Antibody Fv variants against prophage PssSM-03

Target, prophage PssSM-03 from Gammaproteobacteria: MSTVFDMDLFLTGVLTGSHTTRQRHLRQAKAIQTAIAERWQRDNPWTWQRKHLSWFLNHHLNQHTQSTRYYYLLTMQLLTRRLGKSWQFNL

Starting Fv, numbered sequentially along each chain: VH: EVQLVESGAEVKKPGSSVKVSCKASGGTFRRYAYSWVRQAPGQGLEWMGRITPRLGVIRYAQKFQGRVTITADESTSTAYMELSSLRSEDTAVYYCARSPSNSSRYALAYWGQGTTVTVSS VL: QSALTQPASVSGSLGQSVTISCTGTSSNTIAWDDVSWYQQHPGKAPNLMIYDDKRPSGVSNRFSGSKSGNTASLTISGLQAEDEADYYCSSIDESSRTVFGGGTKLTVL

In silico complex, binder last:
Amino acid sequence: MSTVFDMDLFLTGVLTGSHTTRQRHLRQAKAIQTAIAERWQRDNPWTWQRKHLSWFLNHHLNQHTQSTRYYYLLTMQLLTRRLGKSWQFNL
Amino acid sequence: EVQLVESGAEVKKPGSSVKVSCKASGGTFRRYAYSWVRQAPGQGLEWMGRITPRLGVIRYAQKFQGRVTITADESTSTAYMELSSLRSEDTAVYYCARSPSNSSRYALAYWGQGTTVTVSS
Amino acid sequence: QSALTQPASVSGSLGQSVTISCTGTSSNTIAWDDVSWYQQHPGKAPNLMIYDDKRPSGVSNRFSGSKSGNTASLTISGLQAEDEADYYCSSIDESSRTVFGGGTKLTVL
């Protein structure tokens, strides 16, 4: 049985801040992973492109509060840093 | 060859439940998304929900939340949809449908033959 | 809440082209990169004609999809008698739930 890519392990070393902050980032990263995997069958972040994260921001967060969108953007920045990319996203 | 074979027609009384099966062949069952779509007589298509077994994700249409349960049995390559608290408005043809083999998981590329469920007292 | 609006009916003559529209609302949470189109003949299951601007294997190149703004379109060129059917558009809302349009009856004159 193939398992879903381990997001906890992937983000080890880039997660910072309080326990609560780290758990929020992990929860949000897993939500992003699930949405991209449903749309594209890409649960492995090493296969993601900028368009996958941009799609998530534009299609899954459009109806959320400014605060919620901001916190997801922070998590997307952590993912981008872990991937070694310089992608930028607008709210 | 991809095939989706649904269980046979059912006649049900109001207040009861129905469980429709959809046996899939042609590919690795767990890799795809399986949707349930119904169509009442003379009406349009109405999506009920989707299961993606590999991800363990189930999505339900808001209208059916609380009345529909979608499951899958990987060992028999079978998806199920159970609709409870049936009423006459639930009389329809119930289709299962599978995502294409390639990129899109939301398109419905393969369809079962449809299962007629009639709810009458 | 999301809705996809299609005209109730469209007609065209043999050999001509027709376009069927699928329009979302201005509060639009529809994923316009995920639009698909289905053809349904009476008594039959729907058949996927277009997804993500691509045609599945076996679908005639007379069928094409396009999108602009909050509208997706299905164009059928060189109309033939067998094209007479119901046509549905579909996409995804912000919670990854599928939305179908109300359907368009195409009559070939």

All structures and binding outcomes here are computed predictions, not measurements.

1. VL Glu94→Ser, in CDR-L3, improves predicted binding over the starting design. The backbone hydrogen bond to target His60 persists, and VL Asp52 gains a salt bridge to target Arg39. A small polar side chain may fit beside the histidine more easily than a long acidic one. This candidate becomes the baseline.

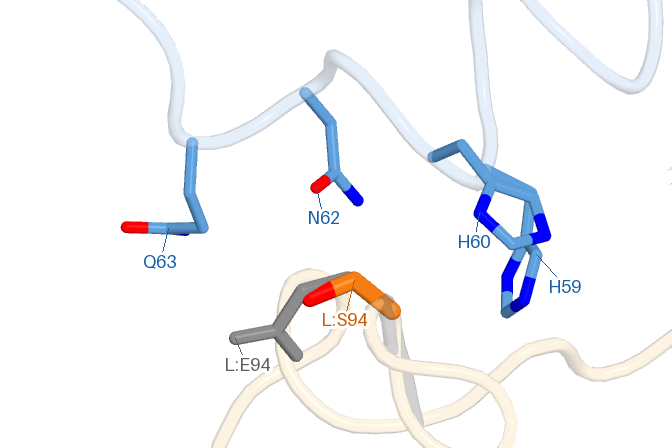
VL Glu94→Ser near target His59, His60, Asn62 and Gln63, with the old side chain gray, the new one orange and target residues blue. Throughout, dashed lines are the polar contacts of just the one model drawn; the description keeps to bonds found in a majority of the models.

2. VH Arg105→Tyr, in CDR-H3, is predicted to be beneficial. Arginine lies against target Glu38 and Gln41; tyrosine keeps these contacts, reaches target Ala37 and forms a backbone-to-backbone hydrogen bond with Glu38. VH Ser104 and VL Ser94 also settle against target Arg39 and His60, respectively. The ring's fit against the helix plausibly outweighs the loss of hydrogen bonds from VH Arg30 and Arg54 to the target's N-terminal backbone. The swap joins the baseline.

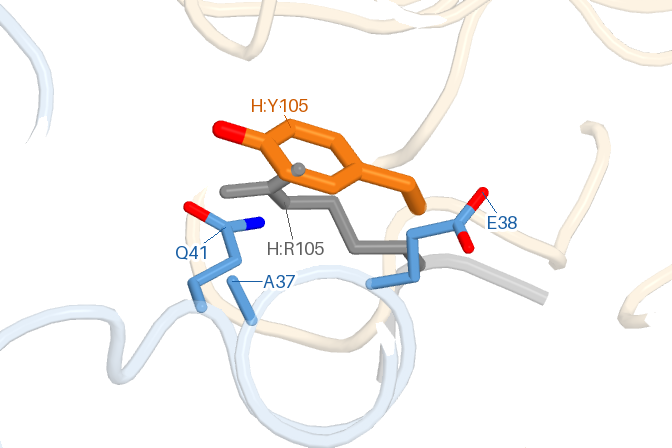
VH Arg105→Tyr beside target Ala37, Glu38 and Gln41.

3. With VH Arg54→Ser, in CDR-H2, predicted binding is weaker. Arginine forms a salt bridge with target Asp43 and hydrogen-bonds to the backbone of target Ser2, whereas serine only grazes target Val4. These target loops seem to call for reach and positive charge, and Arg54 stays.

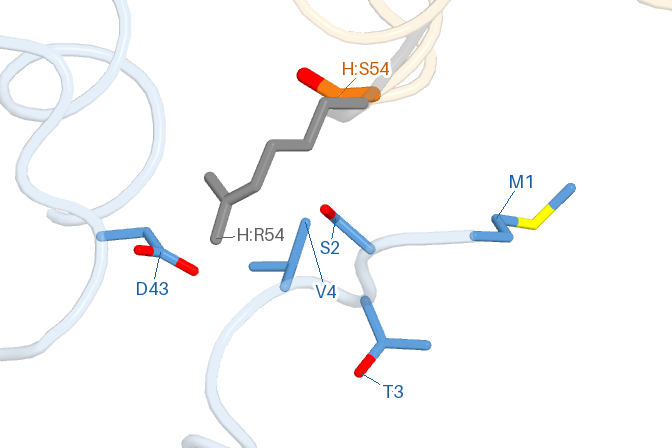
VH Arg54→Ser near target Ser2, Val4 and Asp43.

4. The CDR-H3 pair VH Ser104→Lys and Tyr106→Asn is computed to be unfavorable. Serine's packing against target Arg39 gives way to glancing lysine contacts with target Arg39, Trp40 and Gln41, while asparagine loses tyrosine's hold on target Glu38 and Arg39. The Fv shifts, giving up the VH Tyr105 backbone bond and some CDR-L3 contacts with target His60. Neither swap can be blamed alone, and neither is kept.

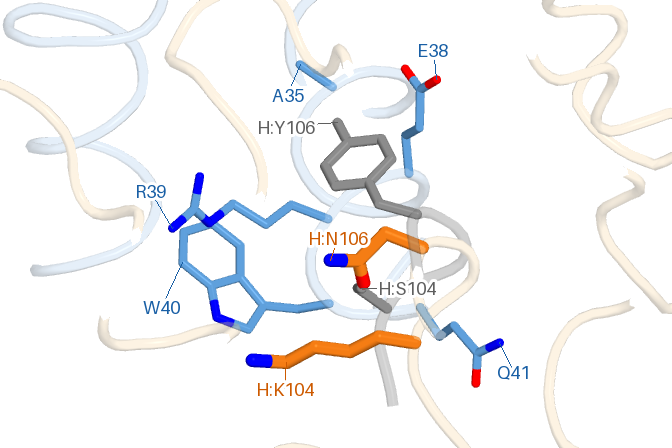
VH Ser104→Lys and Tyr106→Asn around target Glu38, Arg39, Trp40 and Gln41.

5. Together, VH Tyr106→Ala in CDR-H3 and VL Asn28→Val in CDR-L1 are expected to help. Alanine merely brushes target Glu38, where tyrosine covers both it and target Arg39, and VL position 28 has no stable target contact in either form. The gains lie elsewhere in CDR-L1: VL Ser26 makes backbone hydrogen bonds to target Asn62 and Gln63, and VL Trp32 meets target Asn58. Less bulk in CDR-H3, a reshaped CDR-L1 or both may let VL sit closer. Both swaps enter the baseline.

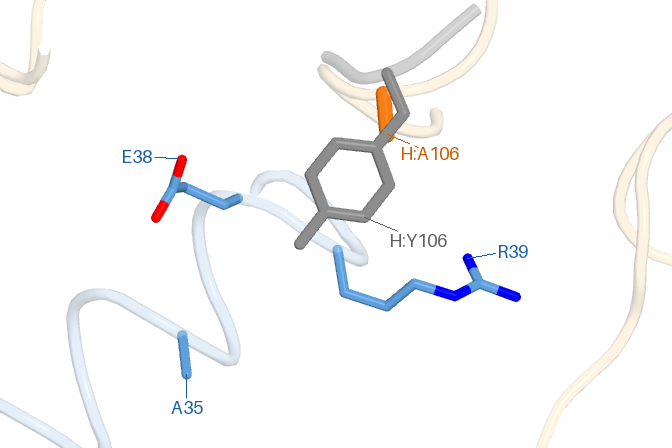
VH Tyr106→Ala beside target Ala35, Glu38 and Arg39.

6. Combining VH Ala106→Tyr with VL Ser96→Leu, in CDR-L3, greatly reduces predicted binding. Tyrosine again rests on target Glu38 and Arg39, and leucine trades serine's hydrogen bond to Glu38 for packing against target Ala35, Trp55 and His60. The VL Ser26 bonds disappear, suggesting that the added bulk disturbs how CDR-L1 sits. The baseline stands.

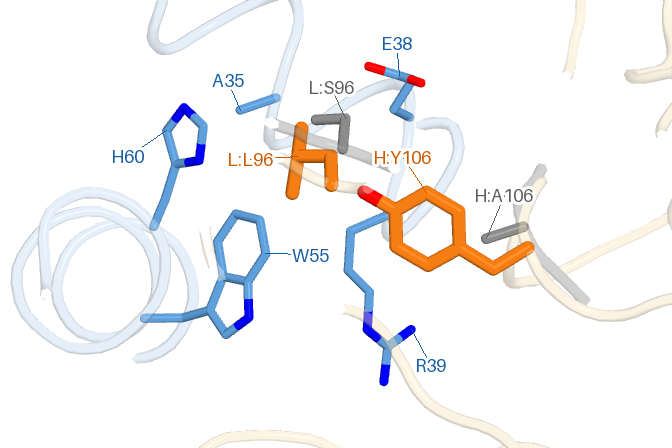
VL Ser96→Leu and VH Ala106→Tyr with target Ala35, Glu38, Arg39, Trp55 and His60.

7. VL Ser96→Leu alone is predicted to be deleterious. Leucine touches target Ala35, Glu38, Trp55 and His60 but cannot supply serine's hydrogen bond to Glu38. The VL Ser26 bonds and the VL Asp52 salt bridge also go, so in this setting the extra packing apparently fails to repay the disruption. The penalty is smaller than in candidate 6, implying that VH Tyr106 adds a cost there. Ser96 is retained.

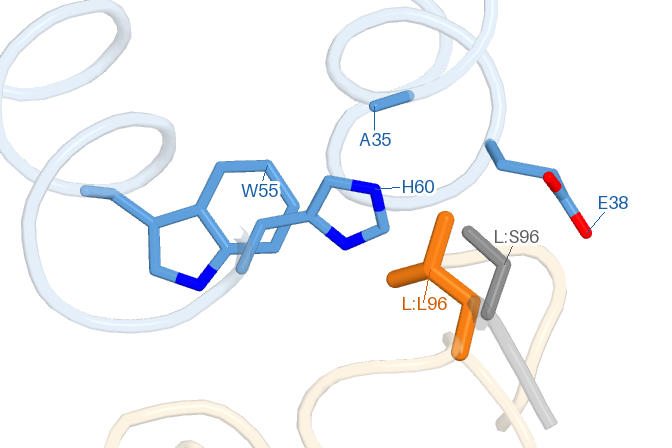
VL Ser96→Leu among target Ala35, Glu38, Trp55 and His60.

8. VL Ser94→Leu makes predicted binding much weaker. Serine lies against target His60 and bonds to it through the backbone; leucine contacts target His59 and Gln63 instead. The VL Ser26 bonds are lost, as is the backbone bond from VL Ile92 to target His59. A bulky, branched side chain probably pushes CDR-L3 out of register, and the swap is dropped.

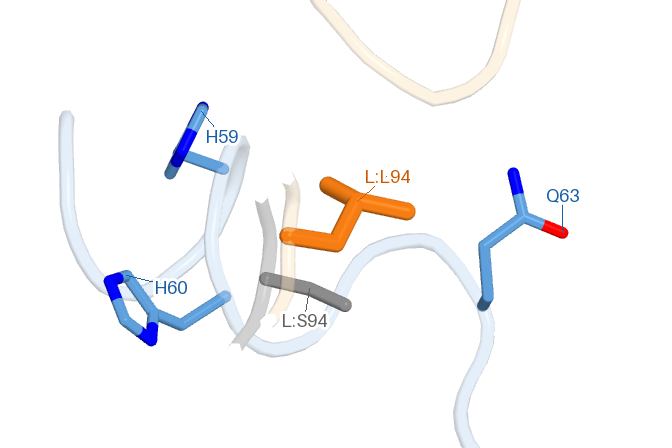
VL Ser94→Leu near target His59, His60 and Gln63.

9. VH Arg59→Asn, in CDR-H2, is computed to be strongly unfavorable. Arginine lies along target Glu38 and forms a salt bridge with it, which short, neutral asparagine cannot do. That loss is a likely cause, although the candidate cannot be placed reliably on the target, leaving its contacts unknown. The baseline keeps Arg59.

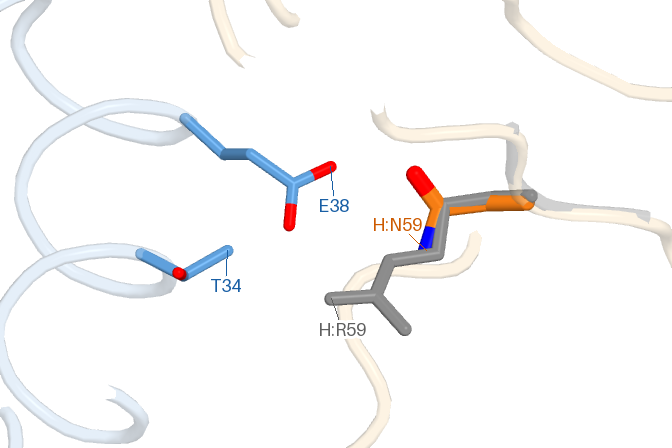
VH Arg59→Asn overlaid on the baseline pose, with target Thr34 and Glu38.

10. VH Ala106→Tyr paired with VL Asp34→Ala, in CDR-L1, is expected to hurt. Tyrosine regains target Glu38 and Arg39, alanine sits against Arg39 where aspartate only skims it, and VL Asp33 adds a backbone bond to the same arginine. However, VL Ser26 and Trp32 lose their contacts. This again suggests that a large residue at VH 106 competes with CDR-L1, though the swaps are not separated here. Neither is carried forward.

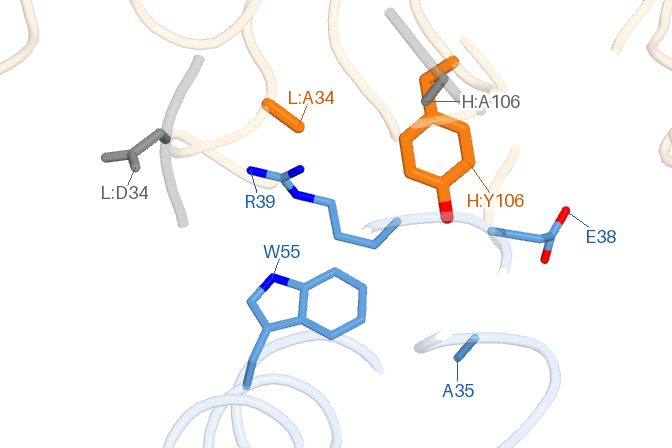
VH Ala106→Tyr and VL Asp34→Ala with target Ala35, Glu38, Arg39 and Trp55.

11. For VH Arg59→Lys, predicted binding is sharply reduced. Lysine preserves the charge that pairs with target Glu38, yet no dependable binding geometry emerges. Taken with the asparagine result, this suggests that the site needs arginine's length and flat, hydrogen-bonding guanidinium group as well as its charge. The baseline holds.

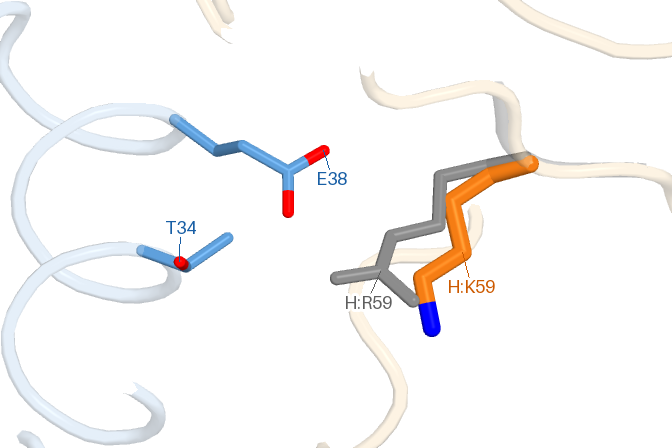
VH Arg59→Lys superimposed on the baseline pose, beside target Thr34 and Glu38.

12. VH Ser99→Met in CDR-H3 with VL Ser94→Gly is predicted to be highly deleterious. Methionine firms up a marginal contact with target Gln41, but glycine exchanges serine's bond and packing at target His60 for faint contacts with target His59, His60 and Asn62. VH Val57 gains target Glu38, VH Tyr105 leaves target Ala37 and Gln41 for Arg39, and VL Ser26 loses its bond to Asn62. Glycine may loosen CDR-L3, or methionine may displace Tyr105. Both are set aside.

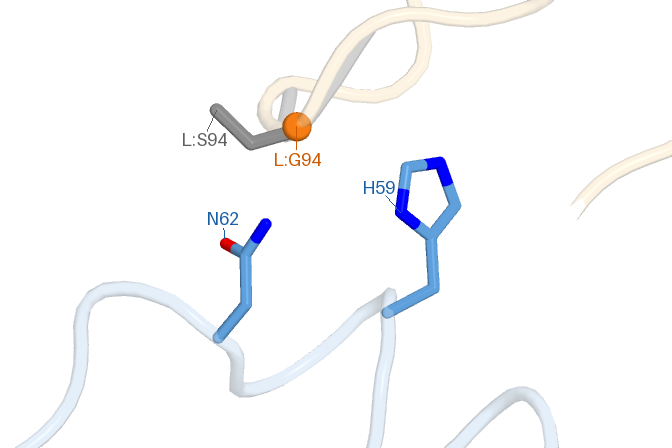
VL Ser94→Gly near target His59 and Asn62, with the baseline binder laid onto the candidate's pose.

13. VH Asn102→Asp and Ser104→Arg, both in CDR-H3, leave predicted binding essentially unchanged. Aspartate loses asparagine's backbone bond to target Gln41. Arginine replaces serine's bond to the backbone of target Arg39 with packing that brings like charges close. VL Ser96 also loses its hydrogen bond, while VL Ile92 gains packing against target His59. The contacts do not clearly explain why these changes cost so little. The baseline is kept.

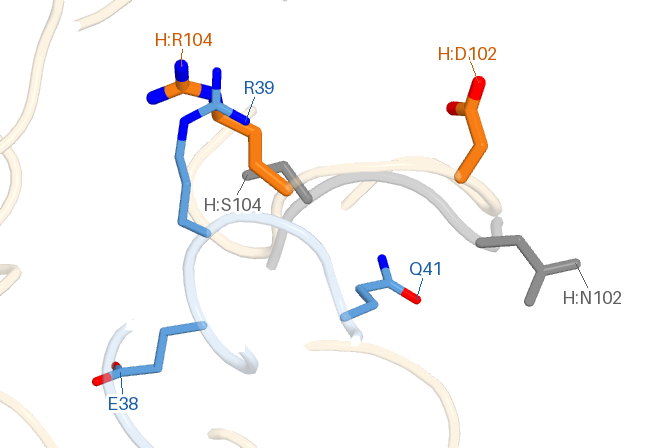
VH Asn102→Asp and Ser104→Arg near target Glu38, Arg39 and Gln41.

14. VL Trp32→Thr, in CDR-L1, is expected to hurt considerably. Tryptophan rests against target Asn58, and threonine is probably too small to replace its broad ring. The candidate's placement is too uncertain to show new contacts, and Trp32 stays.

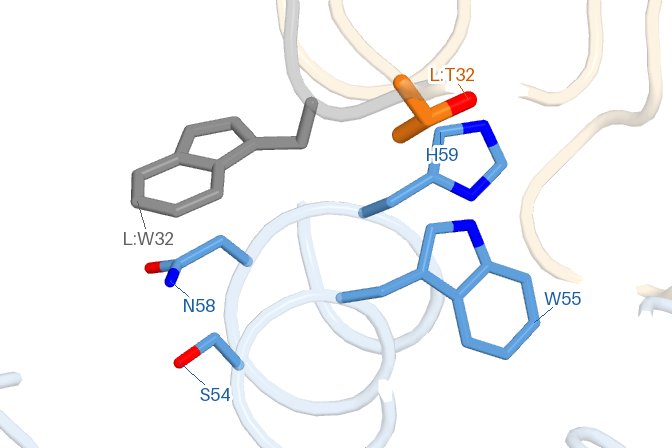
VL Trp32→Thr overlaid on the baseline pose, with target Ser54, Trp55, Asn58 and His59.

15. VL Asp34→Ala with VL Ser96→Leu is predicted to be roughly neutral. Position 34 remains at the edge of target Arg39, and leucine again exchanges a hydrogen bond for packing against target Ala35, Glu38, Trp55 and His60. Comparison with candidate 7 suggests that alanine offsets leucine's cost, perhaps because the VL Asp52 salt bridge survives. The VL Ser26 and Ile92 backbone bonds are lost here too, so their loss alone cannot explain the earlier penalties. Neither swap is adopted.

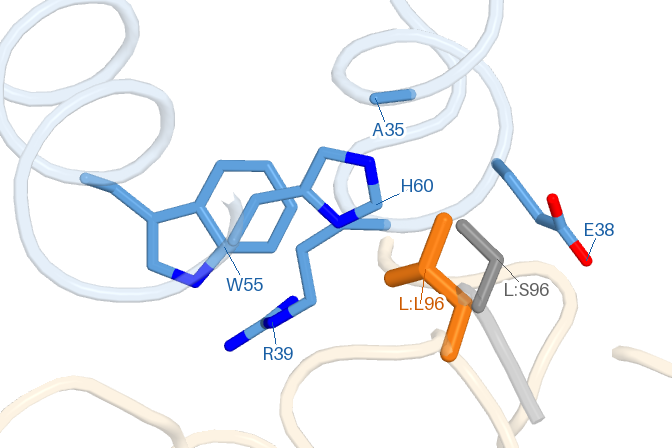
VL Ser96→Leu with target Ala35, Glu38, Arg39, Trp55 and His60.

Candidate 5 ranks best overall, with far stronger predicted binding than the start and a confidently modelled interface. It carries VH Arg105→Tyr and Tyr106→Ala, plus VL Asn28→Val and Glu94→Ser.

Final Fv: VH: EVQLVESGAEVKKPGSSVKVSCKASGGTFRRYAYSWVRQAPGQGLEWMGRITPRLGVIRYAQKFQGRVTITADESTSTAYMELSSLRSEDTAVYYCARSPSNSSYAALAYWGQGTTVTVSS VL: QSALTQPASVSGSLGQSVTISCTGTSSVTIAWDDVSWYQQHPGKAPNLMIYDDKRPSGVSNRFSGSKSGNTASLTISGLQAEDEADYYCSSIDSSSRTVFGGGTKLTVL

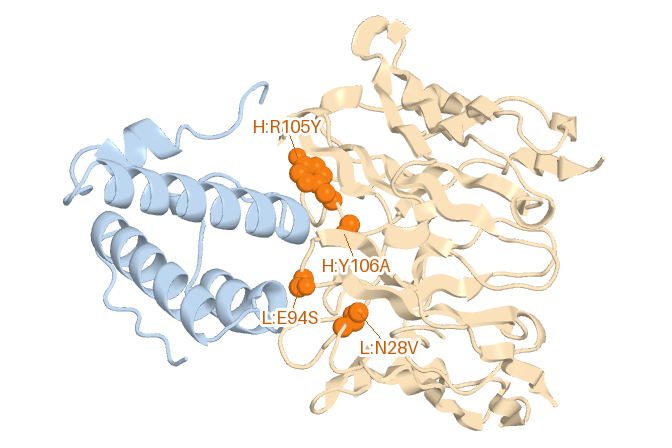
The final complex, with the target pale blue, the binder pale orange and side chains that differ from the start as orange spheres.

The predictions favor a binder that meets this target's charges with complementary ones: VH Arg50 and Arg59 at target Glu38, VH Arg54 at target Asp43, and VL Asp33 and Asp52 at target Arg39. Hydrophobic and aromatic side chains cover the helices, with VH Leu55 and Tyr105 over target Ala37 and Glu38, and VL Trp32 against target Asn58. Backbone hydrogen bonds tie CDR-H3 to target Gln41 and the VL loops to target His59, His60, Asn62 and Gln63.

Small residues are favored at VL 94, where serine outranks glutamate and leucine, and apparently at VH 106, although alanine there is only assessed alongside other swaps. At VL 96, serine is preferred to leucine while VL Asp34 is present. The predictions argue against shortening VH Arg54 or VL Trp32, replacing VH Arg59 even with lysine, and adding bulk that gains local packing at the expense of the wider interface.